# Substitutions in a minibinder against a DinB family protein

The starting design was a 93-residue minibinder modelled against a DinB family protein from Bacilli.

Target: MSPLKQFNLARTSLITFIQDLDKDSLDHVSKFFDNTIRWHIGNSLLMDEKLLFVSQKKSQKIPEEYAELFSSDVNVSDWSIEAPSLEQLIEDLINQQNRINSFDELFWKSNVKFKAPYGHIETHGDLLIMLSHREAELLGKIKAMKQVFDAK

Starting design: MRRFTPEEFWEEVYALMTPREQRRADRKMRKYGIGPDQRPNFLSLLFEEYIEDGEFVVTDEDIEEIVEIVLALLDMAPDGFDYADWAERERRR

Here is the predicted structure of the unmutated complex.
């Protein structure tokens, strides 16, 4: 049983919502959220890349400078280099989605080399389900951030 | 291959974090109830596949991967995560 259905639902839903956001909403700073929508999109991309491709570093395809922008300890107020455009982030999300869909059933059934402190993660498929859940939760947060921006 | 006791391995992994990463990890571990004396055991539970005869047996590449995985897992833990509960369940498995 492939976990890809859950991931593709989450990723396609995210892309569909963010593709029409303007710069003002994307970069809006509010007292209700610690970071911006742009940062959250990049963080999701980076975390999925790090965890799914950690043992396949030569297969990692996102720019190394994204770690300086989107690591969980980074706030947009700390940015010292130019962040990617929304169009670039969407391209990166689509390319990552394509790479994830290219793995076969044997990969998803194979074990990860760590135990997560939450959930029952034993296989790469379990990991993908967890990441899909996280991304769906993220989309809900992004929608709320957009609502806050619109109400201002 | 390099061999480490759990205490030595935690020190190695932590030393490879940047100062900013160390501060973030410390904050997260406090939030989750992982005291300083429990951090080697936390790492042992996460990565028991690398343990032979009570010691970590790892390559330098493994260590790099483990640093990244630890930081990501600390960042992604849900708000209600409690280390004592998780560690107890792992002892029963």
């Amino acid at each position: 049983m492939s976990p890809l259905k859950q991931f593709n639902l989450a990723r396609t839903s995210l892309i569909t919502f963010i593709q029409d956001l303007d710069k003002d909403s994307l970069d809006h700073v509010s007292k209700f959220f610690d970071n911006t929508i742009r940062w959250h999109i990049g963080n999701s991309l980076l975390m999925d890349e790090k965890l799914l491709f950690v043992s396949q570093k030569k297969s990692q395809k996102i720019p190394e400078e994204y770690a300086e922008l989107f690591s969980s300890d980074v706030n947009v107020s700390d940015w010292s280099i130019e962040a990617p455009s929304l169009e670039q982030l969407i391209e990166d999300l689509i390319n990552q989605q394509n790479r994830i869909n290219s793995f076969d059933e044997l990969f998803w059934k194979s074990n990860v080399k760590f135990k997560a402190p939450y959930g029952h993660i034993e296989t790469h498929g379990d990991l993908l389900i967890m990441l899909s859940h996280r991304e769906a939760e993220l989309l809900g947060k992004i929608k709320a951030m957009k609502q806050v921006f619109d109400a201002k | 291959m390099r061999r480490f006791t759990p205490e030595e391995f935690w020190e190695e992994v932590y030393a490879l974090m940047t100062p900013r990463e160390q501060r973030r990890a410390d904050r997260k571990m406090r939030k989750y109830g992982i005291g300083p004396d429990q951090r080697p055991n936390f790492l042992s539970l996460l990565f028991e596949e690398y343990i032979e005869d009570g010691e970590f047996v790892v390559t330098d590449e493994d260590i790099e991967e483990i640093v990244e995985i630890v930081l990501a897992l600390l960042d992604m833990a849900p708000d209600g995560f409690d280390y004592a509960d998780w560690a107890e369940r792992e002892r029963r498995r």

Binder helix 4 lay across target Leu51, Val54 and Phe114. Helix 3, helix 5 and nearby binder loops met the target loop running from Lys113 to Tyr118, while helix 2 reached target Ser72 and Asp73.

All structures and binding outcomes here were computed, not measured. Each mutant was built on and compared with the baseline, the best design up to that point. Substitutions always refer to the binder.

## 1. E21K/F47V

Binder Glu21 grazed target Asp73, and Phe47 rested on target Phe114. Introducing E21K/F47V was predicted to leave binding intact, and the baseline stood. Lys21 settled against Asp73, while the smaller Val47 scarcely reached the target. A more suitable charge may have offset the lost aromatic packing.

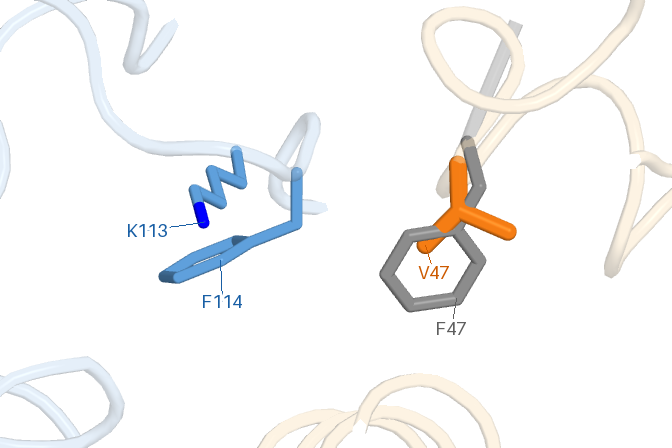
F47V beside target Lys113 and Phe114, with the old side chain gray, the new one orange and target residues blue. In every panel, a dashed line is a polar contact in that particular model; only those that persist from model to model count as bonds in the text.

## 2. E65K/W86T

Binder Glu65 touched target Val54, and Trp86 covered target Ala116 and Pro117. After E65K/W86T, the model showed a loss in affinity, and the pair was dropped. Lys65 hydrogen-bonded to the Val54 backbone, but Thr86 reached only Pro117, and binder Glu90 lost its salt bridge to target Lys115. Either the charge reversal or the missing ring could have been responsible.

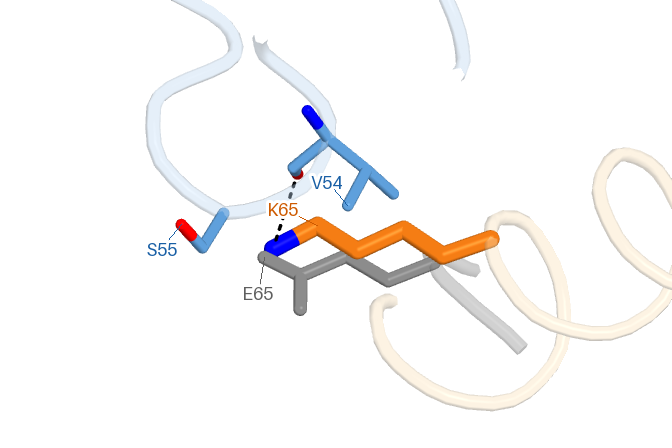
E65K with target Val54 and Ser55.

## 3. L46Q/I69W

Binder Leu46 shared a backbone hydrogen bond with target Lys115, and Ile69 lay against target Val54 and Phe114. L46Q/I69W was predicted to preserve affinity and was not adopted. The backbone bond survived, and Trp69 additionally reached target Lys113, while binder Leu73 left target Pro117. Position 69 apparently had room for a large ring.

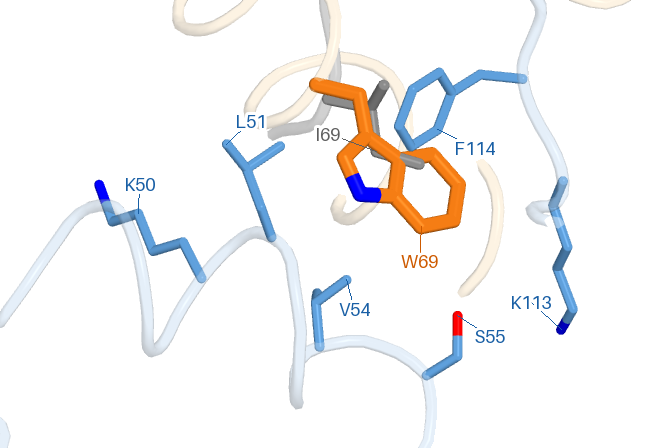
I69W near target Val54, Lys113 and Phe114.

## 4. E49V/A72L

Binder Glu49 brushed target Val112 and Lys113, and Ala72 touched target Leu51. In this binder, E49V/A72L boosted predicted binding and became the baseline. Val49 leaned on Lys113, Leu72 spread over target Met47, Lys50 and Leu51, and binder Glu68 gained a salt bridge to target Lys57. Fuller nonpolar coverage was a plausible cause, although neither substitution was tested alone.

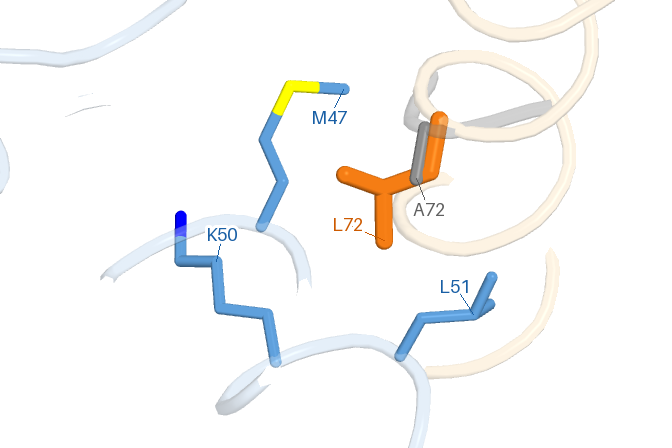
A72L against target Met47, Lys50 and Leu51.

## 5. I69T

Binder Ile69, in helix 4, spanned target Val54 and Phe114. I69T helped binding in the model and was carried forward. Thr69 retained only Phe114, while binder Leu73 gained target Leu51 and binder Met76 lost target Leu131. The helix may have settled differently, but the contacts did not clearly explain the gain. Simple crowding seemed unlikely, since tryptophan had been tolerated here.

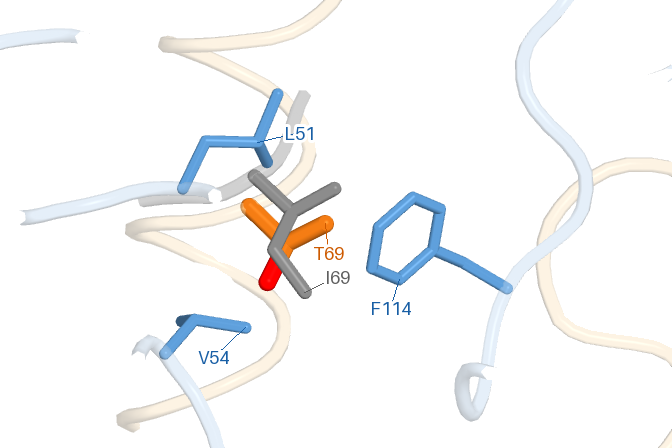
I69T among target Leu51, Val54 and Phe114.

## 6. Y50F

Binder Tyr50, in a loop, lay alongside target Lys113. Introducing Y50F left predicted binding intact, so tyrosine stayed. Phe50 made the same contact, suggesting that the hydroxyl added little to a ring resting on the lysine.

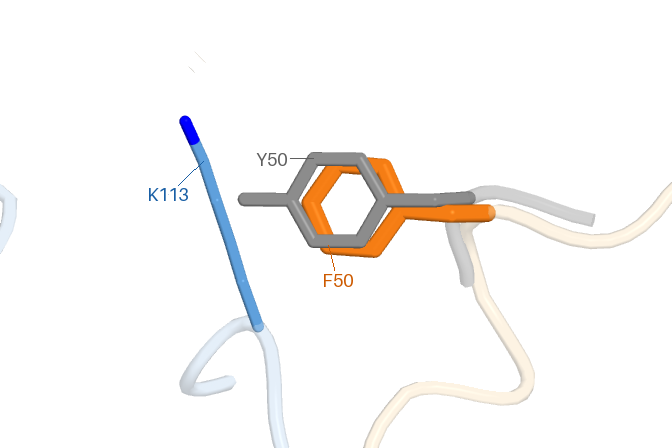
Y50F next to target Lys113.

## 7. L46H/L72I

Binder Leu46 touched target Pro117 besides bonding to the Lys115 backbone, and Leu72 covered target Met47, Lys50 and Leu51. After L46H/L72I, computed affinity fell, and the mutant was discarded. His46 added a hydrogen bond to the Lys115 backbone but left Pro117. Ile72 kept its partners, yet binder Leu73 lost Leu51 and Pro117. Disturbed nonpolar packing probably outweighed the new bond.

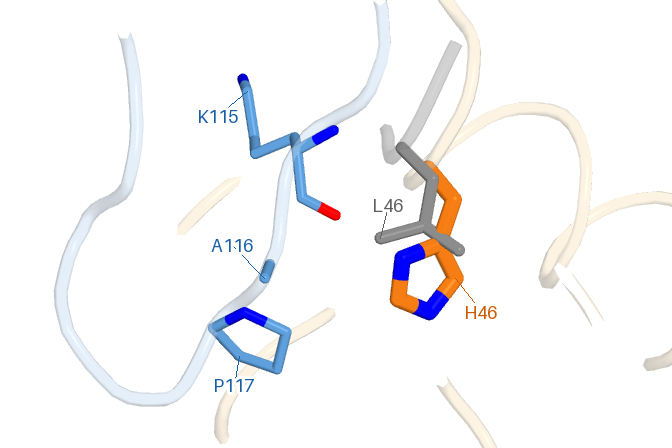
L46H along target Lys115, Ala116 and Pro117.

## 8. E65L

Binder Glu65 contacted target Val54 and Ser55, hydrogen-bonding to the serine. E65L was predicted to reduce affinity and was rejected. Leu65 kept only Val54. Lysine had also been part of a weaker predicted binder, so this site appeared to favor an acid able to accept the serine's hydrogen bond.

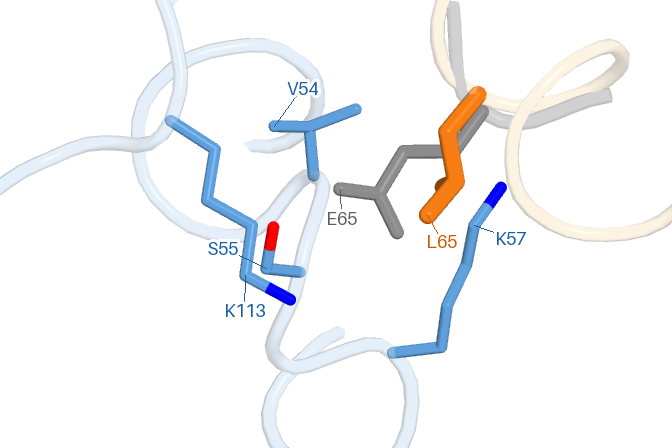
E65L near target Val54, Ser55 and Lys57.

## 9. Y32F/W86F

Binder Tyr32 had no persistent target contact, and Trp86 sat on target Pro117. Y32F/W86F did not alter modelled binding, and the baseline was retained. Phe32 remained off the interface, and Phe86 still met Pro117. Aromatic faces pack well against proline, and the smaller ring seemed sufficient.

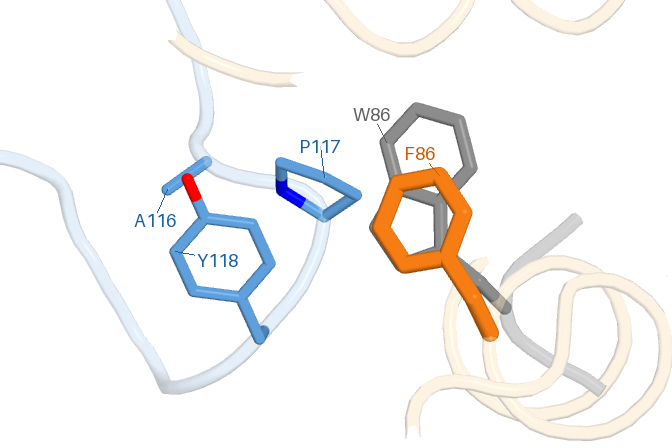
W86F with target Ala116, Pro117 and Tyr118.

## 10. E48Q/D75N

Binder Glu48 formed a salt bridge with target Lys115, and Asp75 hydrogen-bonded to target Ser72. E48Q/D75N was binding-neutral in the prediction and was set aside. Gln48 only skimmed Lys115, and Asn75 touched Ser72 without the bond. The original interactions were either minor or offset by new ones, including a salt bridge from binder Arg20 to target Asp78.

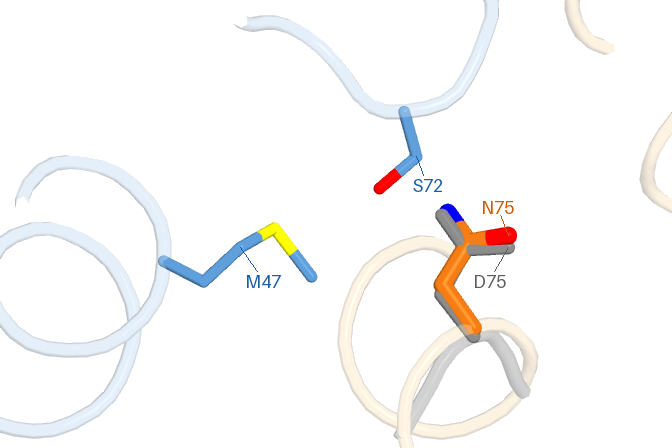
D75N beside target Met47 and Ser72.

## 11. R20N

Binder Arg20, in helix 2, leaned against target Asp73. Introducing R20N was expected to leave binding intact, and arginine was kept. The shorter, neutral Asn20 hardly reached Asp73, implying that this peripheral contact contributed little.

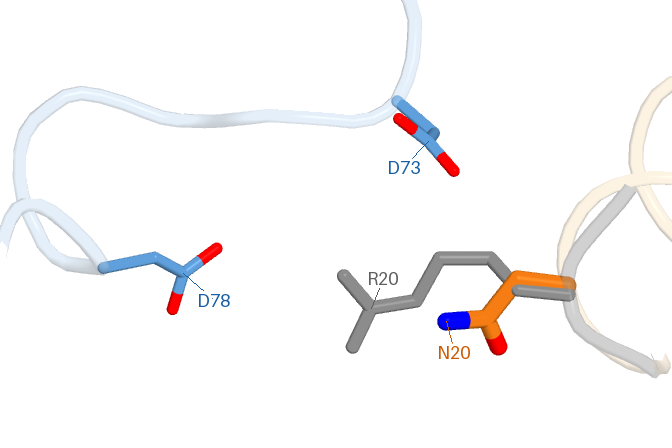
R20N near target Asp73 and Asp78.

## 12. M76E/E90H

Binder Met76 nestled among target Met47, Leu51 and Arg134, with a backbone hydrogen bond to the arginine. Binder Glu90 paired with target Lys115. After M76E/E90H, predicted affinity dropped sharply, and neither substitution was kept. Glu76 formed a salt bridge with Arg134 but abandoned Met47 and Leu51, and His90 lost the Lys115 bridge. Placing a charge in a largely nonpolar site was probably costly, though the effects were not separated.

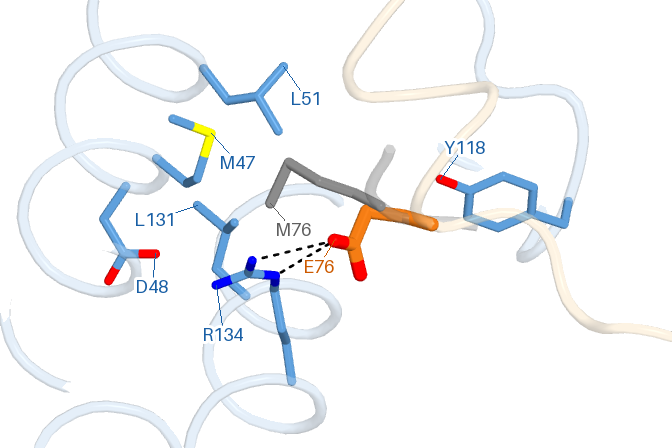
M76E among target Met47, Asp48, Leu51 and Arg134.

## 13. E68K/L73M

Binder Glu68 touched target Val54 and formed a salt bridge with target Lys57. Binder Leu73 fitted between target Leu51, Phe114, Ala116 and Pro117. E68K/L73M was predicted to reduce affinity greatly and was discarded. Lys68 brought a positive charge close to Lys57, whereas Met73 kept the leucine's partners. Repulsion was the more visible explanation, but a poorer fit of the flexible methionine could not be excluded.

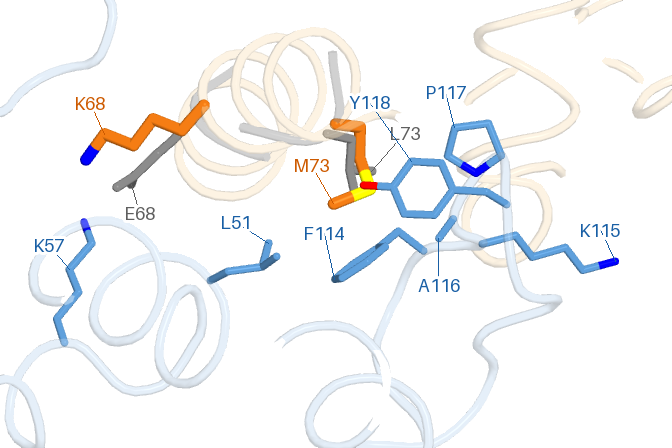
E68K/L73M with target Leu51, Lys57, Phe114, Ala116 and Pro117.

## 14. M76L/W86H

Binder Met76 occupied the site formed by target Met47, Leu51 and Arg134, and Trp86 covered target Pro117. In this binder, M76L/W86H reduced predicted binding and was not retained. Leu76 kept those neighbors but lost the backbone hydrogen bond to Arg134. His86 bonded to the Pro117 backbone, while binder Glu90 lost its bridge to target Lys115. The branched leucine, the more polar ring or both may have fitted less well.

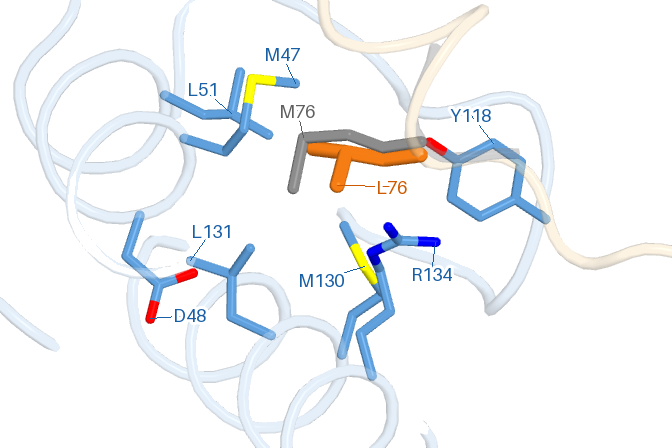
M76L among target Met47, Leu51, Leu131 and Arg134.

## 15. D82R/W86F

Binder Asp82, in a loop, made no lasting target contact, and Trp86 rested on target Pro117. D82R/W86F helped predicted binding and became the baseline. Arg82 also stayed clear of the target, and Phe86 kept Pro117. Binder Arg89 now hydrogen-bonded to the target Ala116 backbone and took over the contact with target His120 from binder Arg93. Because W86F had shown no predicted gain alongside Y32F, an indirect effect of Arg82 or of the combination seemed likely.

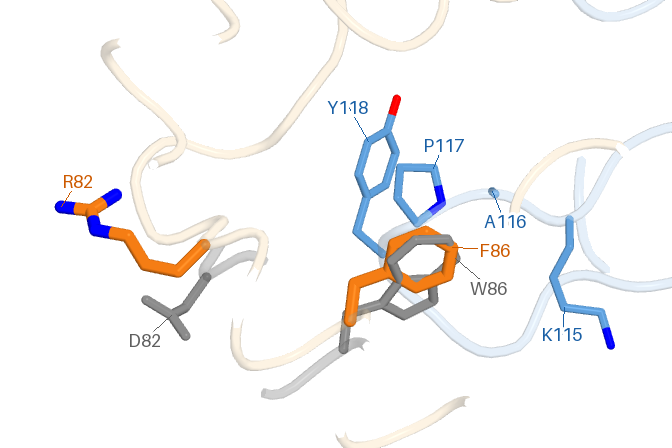
D82R/W86F with target Lys115, Ala116, Pro117 and Tyr118.

## 16. V49D/D75E

Binder Val49 touched target Lys113, and Asp75 touched target Ser72. Introducing V49D/D75E left computed binding intact, and the baseline stood. Asp49 lost steady contact with the target, while the longer Glu75 added target Met47. These changes may have cancelled, or both positions may simply have been permissive.

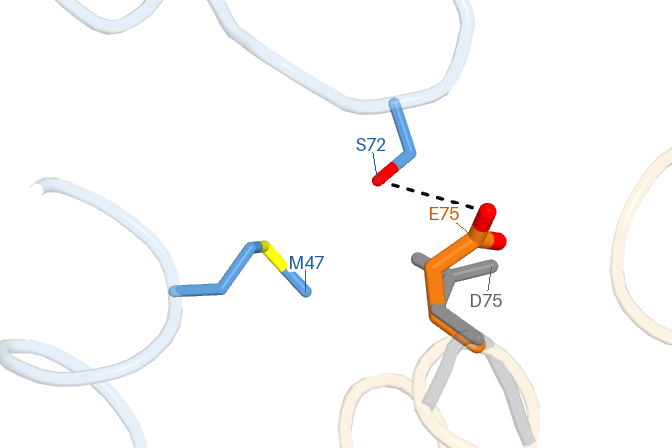
D75E beside target Met47 and Ser72.

## 17. L72M/A77N

Binder Leu72 lay on target Lys50 and Leu51, and Ala77 abutted target Tyr118. After L72M/A77N, the model showed lower affinity, and the pair was rejected. Met72 additionally reached target Met47, and Asn77 stayed against Tyr118. However, binder Leu73 lost both Leu51 and its backbone hydrogen bond to Tyr118, suggesting that the longer side chains had unsettled helix 4.

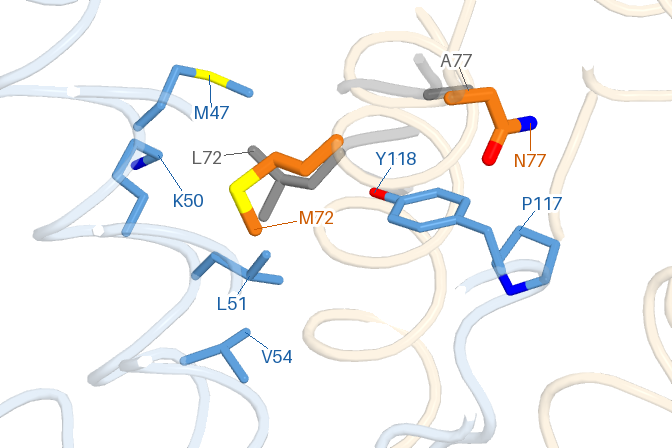
L72M/A77N with target Met47, Lys50, Leu51 and Tyr118.

## 18. R93K

Binder Arg93, the C-terminal residue, sat near the like-charged target Lys115. R93K was predicted to preserve affinity and was not adopted. Lys93 kept a positive charge in the same neighborhood, so any repulsion presumably remained.

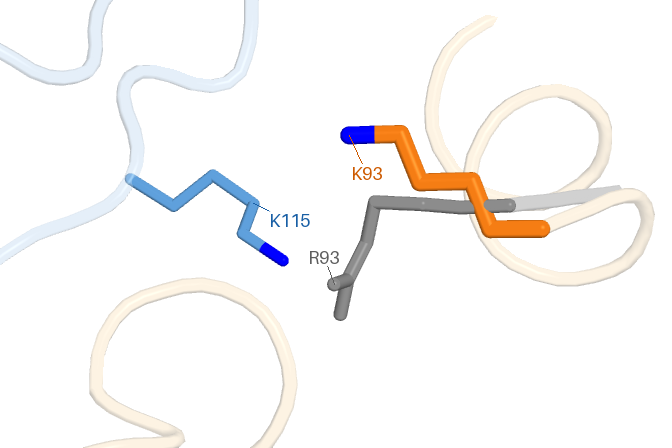
R93K near target Lys115.

## Final design

The best design overall was mutant 15, which carried E49V/I69T/A72L/D82R/W86F. Its predicted binding was far better than that of the starting design, and its interface was modelled with confidence.

Final design: MRRFTPEEFWEEVYALMTPREQRRADRKMRKYGIGPDQRPNFLSLLFEVYIEDGEFVVTDEDIEEIVETVLLLLDMAPDGFRYADFAERERRR

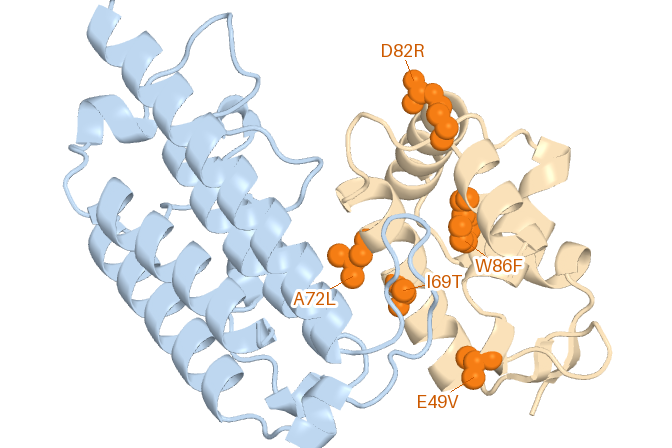
The final complex, with the target pale blue, the binder pale orange and side chains that differ from the start as orange spheres.

## What the target wants from a binder

The predictions favored a nonpolar core on binder helix 4, with Leu72, Leu73 and Met76 together covering target Met47, Leu51 and Phe114. Every mutant that replaced one of these residues fared worse, even with similar side chains, although each carried a second substitution. At binder position 69, threonine was preferred to isoleucine beside target Phe114.

Next to this core, the model favored acids at binder positions 65 and 68, facing target Ser55 and Lys57. Along the target loop, the favored design kept the backbone bond from binder Leu46 to Lys115, a hydrophobic aromatic ring at position 86 against Pro117, and Arg89 bonded to the Ala116 and Gly119 backbone. Arg82 accompanied a predicted gain without touching the target. Binder positions 20, 48, 49, 50, 75 and 93 tolerated the replacements tried.

The predictions argued against leucine at binder position 65 and, from paired substitutions, against lysine at 65 or 68, an acid at 76 and polar residues at 86. New hydrogen bonds or salt bridges did not rescue mutants that loosened the nonpolar packing.